# A nanobody against a gliding motility-associated protein

The surface covered by this nanobody lay on the gliding motility-associated C-terminal domain-containing protein of Owenweeksia hongkongensis. It consisted of several β-strands, offering aromatic side chains and accessible backbone, together with the loops beside them.

Target sequence, possibly a single domain of the protein: MTRILSFLFLVTALVSCIEAKDSTVAPYGIFIPNAFSPNGDGVNDILKPVFPPSTPPLQSYNFEIYDGDLIQVFNTTDTSKAWDGKSSNGKTLPEATYYFNLNGEYVTGEKYEVSGGIALMRP

Starting nanobody sequence: EVQLVESGGGLVQPGGSLRLSCAASGRTSGILKMAWFRQAPGQEREFVAGIFWLSGSTLYADSVRGRFTNSRDNSKNTLYLQMNSLRAEDTAVYYCAATTEFVFLSISEESYYDYWGQGTLVTVSS

The two are predicted to dock like this:
């Protein structure tokens, strides 16, 4: 009895430390790249959020991109559409730091929202 | 190099209202999330309300939901907290917090905030 409780205590402490340090992973492990280079070479030319297979199905999805003046330059509610570094009008955007917001709801009623920076690079 | 300055604290009677302001200055263009925390004497600092800066989405602690309203003015880089129906239990130093780092929906975790103000005292007493 006592030895089993000691092992559980150690495992719990390790898990807590790991969870506290991962600032790049949203709930359910949503991954959003923080840089891309849309130069047409077939590598890192588009950017979109990645939902792991373990996440519940989505009820809603809204992916938005803002420039440094907080003007929205791109948005989509289509999970198959990625950002290619152009505005919604199709204009090529300059190299800069942009900011995304991803928000929505899972079919479970649970909401998700995450924000961060994106480096658009044009090497 | 973000600086936060709170204002609007004071003495108010139970049932009264106050509006707090938090002005952000410095390198504010990358602010992604701001929040209010409060600390009563002898208590740990607790989350009050938070806002995702880009979307304007807000979350509230259960103790203040329905009484407090978080809002923002992007042109002035200012976060507001409208506090209505104040109670003695709301007496605390109120702190503004911000982060420029990648953020999650879990807006209530104090360790995700890099910048903090000096605080403004709110006293609710008859």

Residues are numbered sequentially along each chain, not by an antibody scheme. All structures and all effects of substitutions were computed by a model rather than measured.

In the starting design, all three complementarity-determining regions (CDRs) met the target. CDR1 rested on target Tyr99, Ser115 and Gly116, while CDR2 covered target Tyr66, Tyr99, Asn101 and Glu113. CDR3 paired with the backbone of target Glu113 and Ser115 and placed two phenylalanines against the neighbouring surface. Each round began from the best design so far.

## Round 1: L54R

Binder Leu54, in CDR2, lay against target Tyr66, Tyr99 and Asn101. With arginine in its place, the design ranked lower, and leucine stayed. The model could not place the variant reliably, but a long, charged side chain probably suited this largely aromatic patch less well than a compact hydrocarbon.

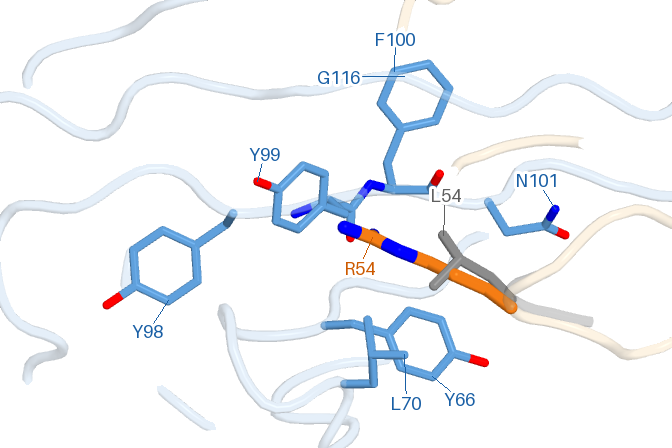
L54R is laid onto the earlier pose, with the old side chain in gray, the new one in orange and target residues, including Tyr66, Tyr99 and Asn101, in blue. The close-ups each come from a single predicted structure, whose polar contacts are dashed; the text counts only contacts that most of the models share.

## Round 2: F104M

Binder Phe104, in CDR3, touched target Asp22, Ser23 and Ala26. Its substitution by methionine was predicted to be harmless, but brought no gain and was not kept. Met104 leaned on target Ile30 and Val114 instead, suggesting that a hydrophobic side chain here had more than one place to settle.

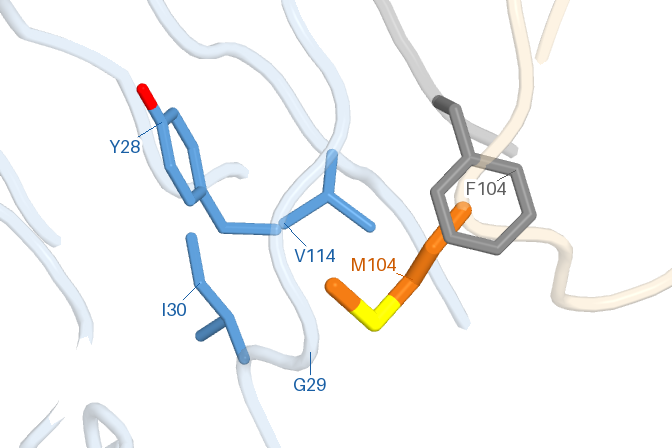
F104M is shown near target Ile30 and Val114, with the old binder laid onto the new pose.

## Round 3: L32M+F104S

Methionine replaced CDR1 Leu32, which sat on target Tyr99, Ser115 and Gly116, and serine replaced binder Phe104 beside target Asp22, Ser23 and Ala26. The pair was expected to hurt and was dropped. No dependable pose emerged. Serine removed much nonpolar surface and methionine added flexibility, so either could have been responsible.

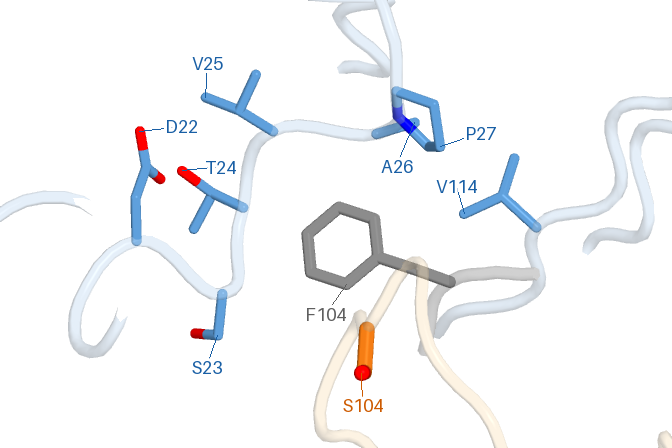
F104S is superimposed on the earlier pose beside target Asp22, Ser23 and Ala26.

## Round 4: V103L

Binder Val103, in CDR3, shared a main-chain hydrogen bond with target Ser115. Leucine here made the nanobody less likely to bind, by the model, so valine remained. The variant's position on the target was uncertain. Valine branches at its β-carbon and favors an extended backbone, so it may have supported the strand pairing better.

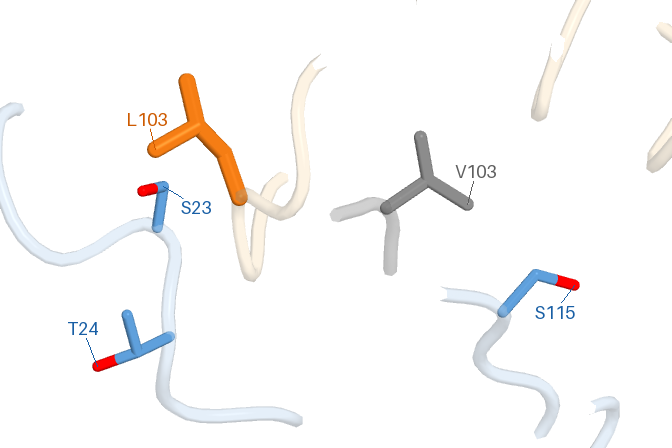
V103L is laid onto the earlier pose near target Ser23, Thr24 and Ser115.

## Round 5: L54I

Binder Leu54, on target Tyr66, Tyr99 and Asn101, was exchanged for its isomer isoleucine. The substitution was predicted to be harmful and was discarded, with no well-defined pose to inspect. Because the two residues share size and nonpolar character, the result pointed to shape: branching nearer the backbone probably spoiled the fit.

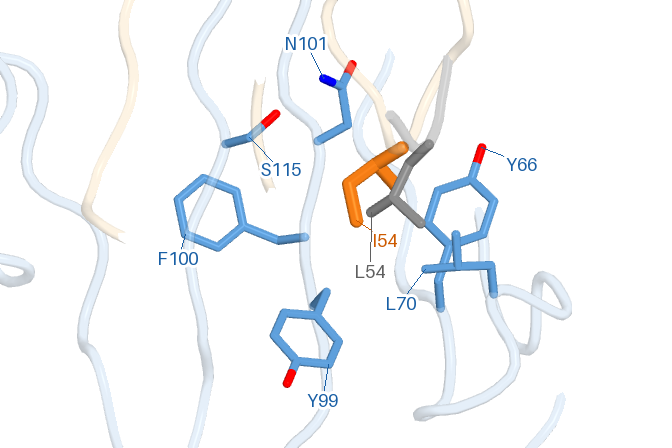
L54I is shown with target Tyr66, Tyr99 and Asn101.

## Round 6: F52Y

Binder Phe52, in CDR2, rested against target Glu113, and tyrosine added a hydroxyl to its ring. This variant ranked lower and was set aside. Its contacts could not be assigned with confidence, but burying a polar group may have cost more in lost hydration than the interface repaid.

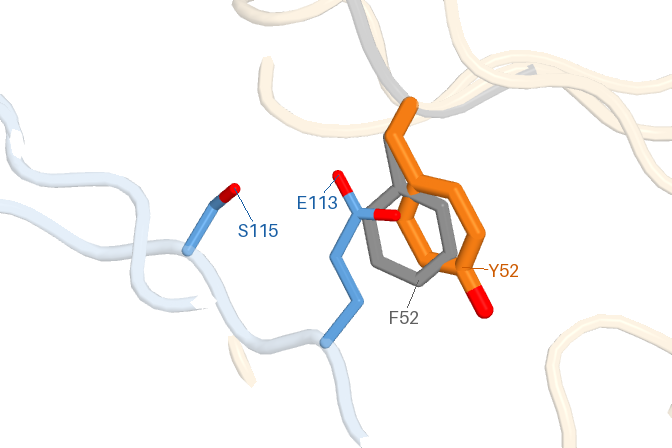
F52Y is overlaid on the earlier pose next to target Glu113 and Ser115.

## Round 7: F104Y+Y112S

In CDR3, tyrosine replaced Phe104, which touched target Asp22, Ser23 and Ala26, while serine replaced binder Tyr112, which had no consistent target partner. Together they were expected to hurt, and neither was kept. The model gave no trustworthy arrangement, so the added hydroxyl could not be judged apart from the missing ring.

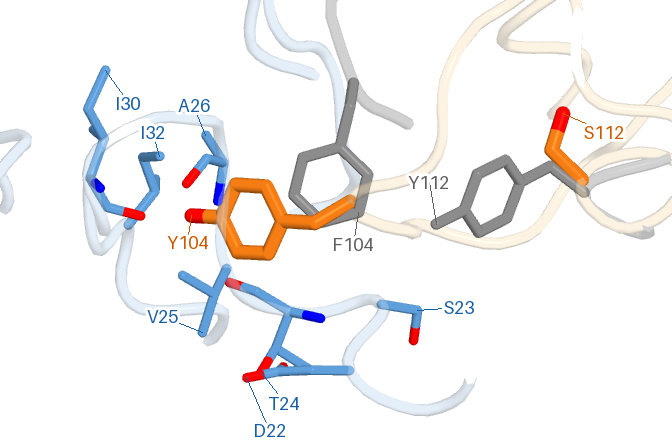
F104Y+Y112S is laid onto the earlier pose, with target Asp22 to Ala26, Ile30 and Ile32.

## Round 8: I107N

Binder Ile107, a CDR3 residue without lasting target contact, became asparagine. The variant ranked higher and became the best design so far.

Asn107 had no regular partner either, but contacts changed around it. Binder Phe102 gained target Val25 and Ala26, binder Phe104 left Ala26, and binder Tyr112 formed a backbone hydrogen bond to target Lys21. The benefit was probably indirect, with the polar residue allowing the loop to settle differently.

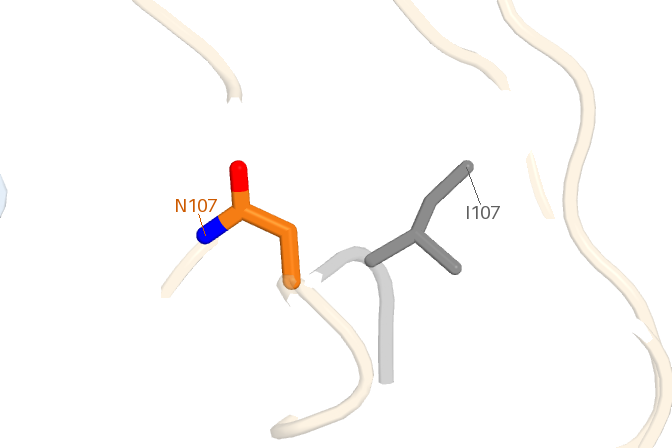
I107N is shown with no target residue near enough to be drawn.

## Round 9: L54V+S55W

In CDR2, valine replaced Leu54 on target Tyr66, Tyr99 and Asn101, and tryptophan replaced Ser55, which hydrogen-bonded to target Glu113. By the model, the result was far less likely to bind, and it was dropped. No reliable pose was found. A shorter side chain at 54, a lost serine hydroxyl and the bulk of tryptophan were all plausible causes.

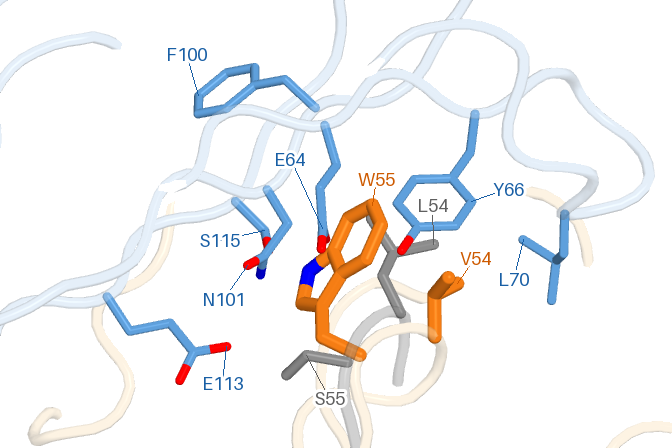
L54V+S55W is superimposed on the earlier pose near target Tyr66, Asn101 and Glu113.

## Round 10: L54T

Threonine was tried in place of binder Leu54, facing the same target tyrosines and Asn101. The design ranked far lower, and leucine was retained. The model settled on no clear placement. Threonine is β-branched like isoleucine, but also smaller and polar, so it probably lacked both the shape and the nonpolar surface that suited this patch.

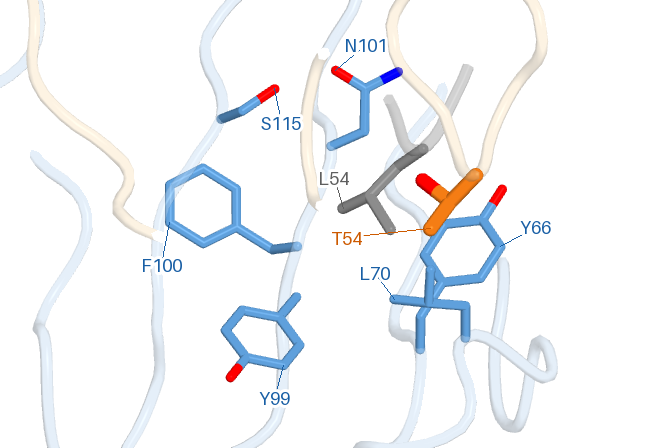
L54T is shown among target Tyr66, Leu70, Tyr99 and Asn101.

## Round 11: W53V

Binder Trp53, in CDR2, only grazed target Leu70. Its substitution by valine was predicted to be very helpful, and it joined I107N in the best design so far.

Val53 still just brushed Leu70, but the nanobody shifted on the target. Binder Phe102 now lay against target Ile32 and away from Ser23 and Thr24, binder Phe104 reached target Ile30, and binder Glu101 parted from target Lys21. The bulky indole may have hindered a pose in which CDR3 met more hydrophobic surface.

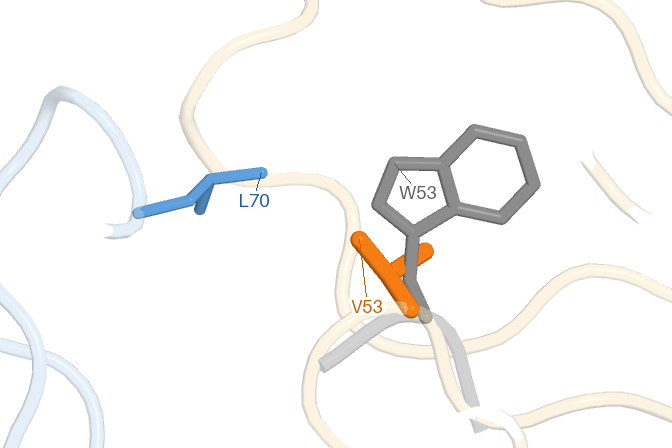
W53V is shown beside target Leu70, with the old binder laid onto the new pose.

## Round 12: F102R+F104W

In CDR3, arginine replaced Phe102, which contacted target Ile32, Phe100 and Val114, and tryptophan replaced Phe104, which contacted target Ile30 and Val114. The pair was expected to help, and both were carried forward.

Arg102 kept the old partners, added target Gly116 and hydrogen-bonded to the backbone of target Ile32 and Pro33. Trp104 spread across target Ala26, Pro27, Ile30, Ile32 and Val114, and binder Leu105 picked up target Lys111. Arginine's aliphatic stem probably stood in for the ring while its tip bonded to carbonyls, and tryptophan covered more nonpolar surface. Neither substitution was tested alone, so the credit could not be divided.

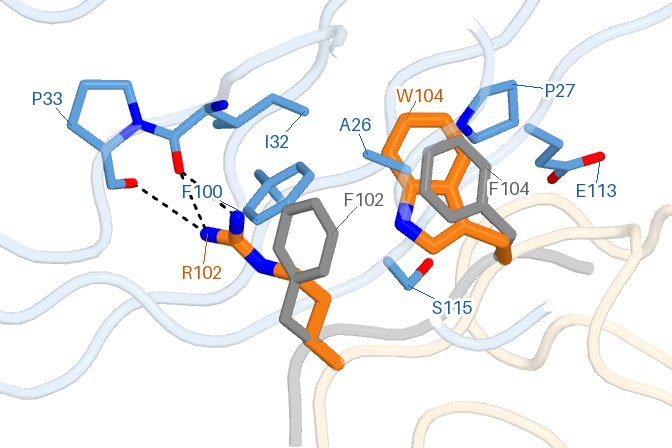
F102R+F104W is shown with target Ala26, Pro27, Ile32, Pro33 and Phe100.

## Round 13: G30S

Binder Gly30, in CDR1, made only glancing contact with target Tyr99. With serine there, the design ranked about level, and glycine stayed. Ser30 rested on Tyr99, while binder Arg102 lost touch with target Gly116, so a small gain and a small loss may have cancelled.

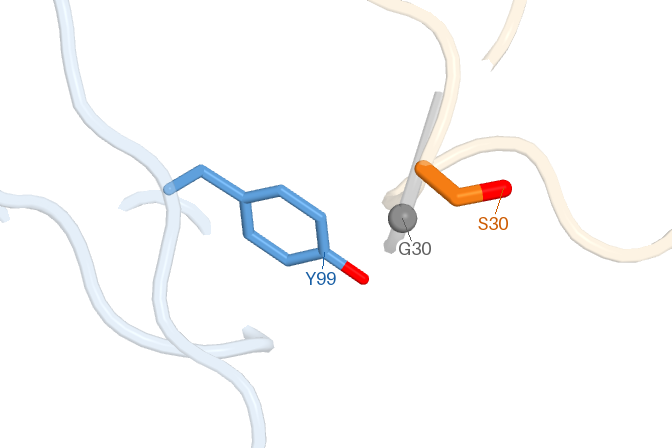
G30S is shown next to target Tyr99.

## Round 14: V103P

Proline replaced binder Val103, whose backbone was hydrogen-bonded to that of target Ser115. The substitution was predicted to be very harmful and was rejected.

The bond vanished and the pose moved, leaving Pro103 to skim target Ile32, Phe100, Val114 and Ser115. Binder Arg102 lost its hydrogen bond and packing with target Ile32, and binder Phe52 left Ser115. New contacts from binder Leu54 to target Leu70 and binder Trp104 to target Phe31 did not compensate. Proline lacks an amide hydrogen and constrains the backbone, which probably disrupted the strand pairing.

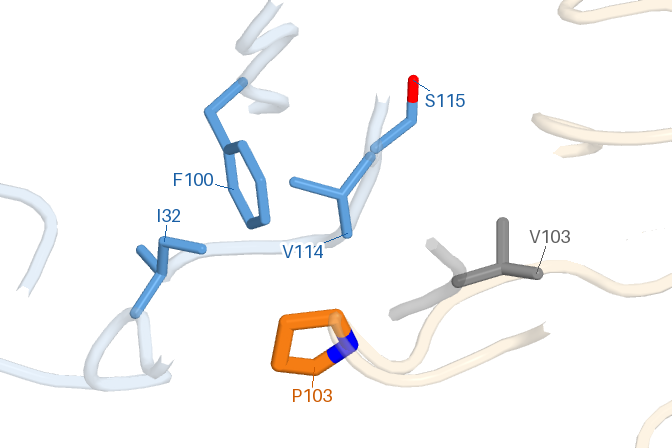
V103P is shown near target Ile32, Phe100, Val114 and Ser115, with the old binder laid onto the new pose.

## Round 15: F52R

Binder Phe52 by now lay across target Glu113, Val114 and Ser115. Arginine in its place made the design much less likely to bind, by the model, and was not adopted. The variant could not be positioned with confidence. Despite the nearby glutamate, this site apparently favored a flat, nonpolar ring over a complementary charge.

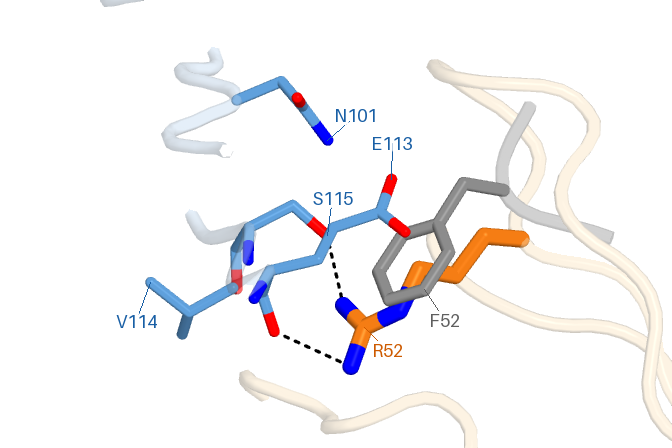
F52R is shown with target Asn101, Glu113, Val114 and Ser115.

## Round 16: L32K

Binder Leu32, seated on target Tyr99, Ser115 and Gly116, became lysine. This was expected to hurt greatly, so leucine remained. The model offered no convincing pose, but lysine would probably have buried a charge among residues unable to neutralize it.

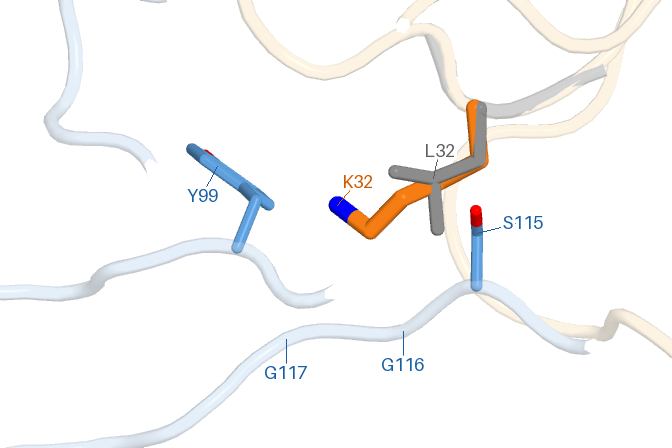
L32K is overlaid on the earlier pose against target Tyr99, Ser115, Gly116 and Gly117.

## Round 17: G30F+F52Y

Phenylalanine replaced binder Gly30, at the fringe of target Tyr99, and tyrosine replaced binder Phe52, over target Glu113, Val114 and Ser115. The variant ranked far lower and was discarded.

Phe30 lay against Tyr99, and Tyr52 kept the ring's contacts while adding a hydrogen bond to the Glu113 backbone. Binder Arg102 lost target Gly116, but these changes did not explain so large a drop. F52Y had ranked lower alone in round 6 and may have contributed again, though the effect of G30F was not isolated.

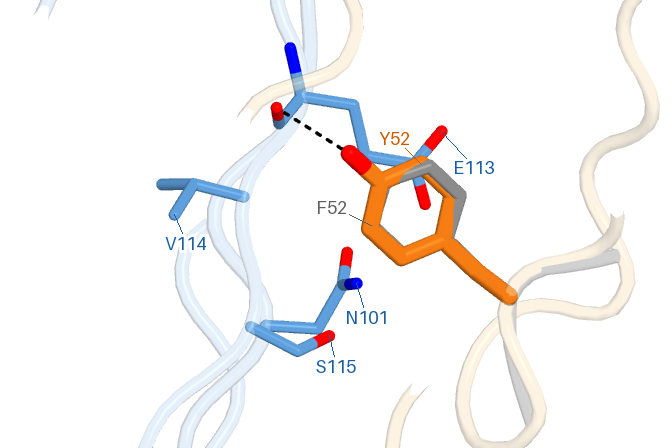
F52Y is shown beside target Asn101, Glu113, Val114 and Ser115.

## The resulting design

The best design overall came from round 12 and carried W53V+F102R+F104W+I107N. It ranked far higher than the start, and its interface was predicted with confidence.

Final sequence: EVQLVESGGGLVQPGGSLRLSCAASGRTSGILKMAWFRQAPGQEREFVAGIFVLSGSTLYADSVRGRFTNSRDNSKNTLYLQMNSLRAEDTAVYYCAATTERVWLSNSEESYYDYWGQGTLVTVSS

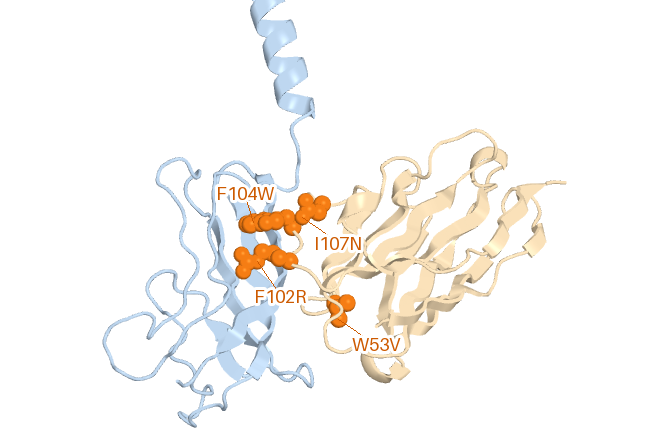
The whole final complex is shown with the target in pale blue, the binder in pale orange and the side chains that differ from the start as orange spheres.

## What this target wants from a binder

The predictions favored an extended CDR3, with binder Val103 and Leu105 paired to the backbone of target Ser115 and Glu113. They also favored the combination of Arg102, packing with its stem and hydrogen-bonding to target backbone, and a broad aromatic at binder position 104, covering the nonpolar surface around target Ile30. Polar Asn107 was preferred to isoleucine, and in the final model both it and binder Tyr112 hydrogen-bonded to target Ser23.

In the other binder loops, the predictions favored nonpolar side chains of particular shape: Leu32 and Leu54 against target Tyr99, and Phe52 over the strand from Glu113 to Ser115. Binder Ser55 and Ser57 supplied hydrogen bonds to target Glu113, and compact valine was much preferred to tryptophan at binder position 53.

The substitutions to avoid, by the model, were a positive charge at binder positions 32, 52 or 54, a β-branched residue at 54, a ring hydroxyl at 52, and leucine or especially proline at 103.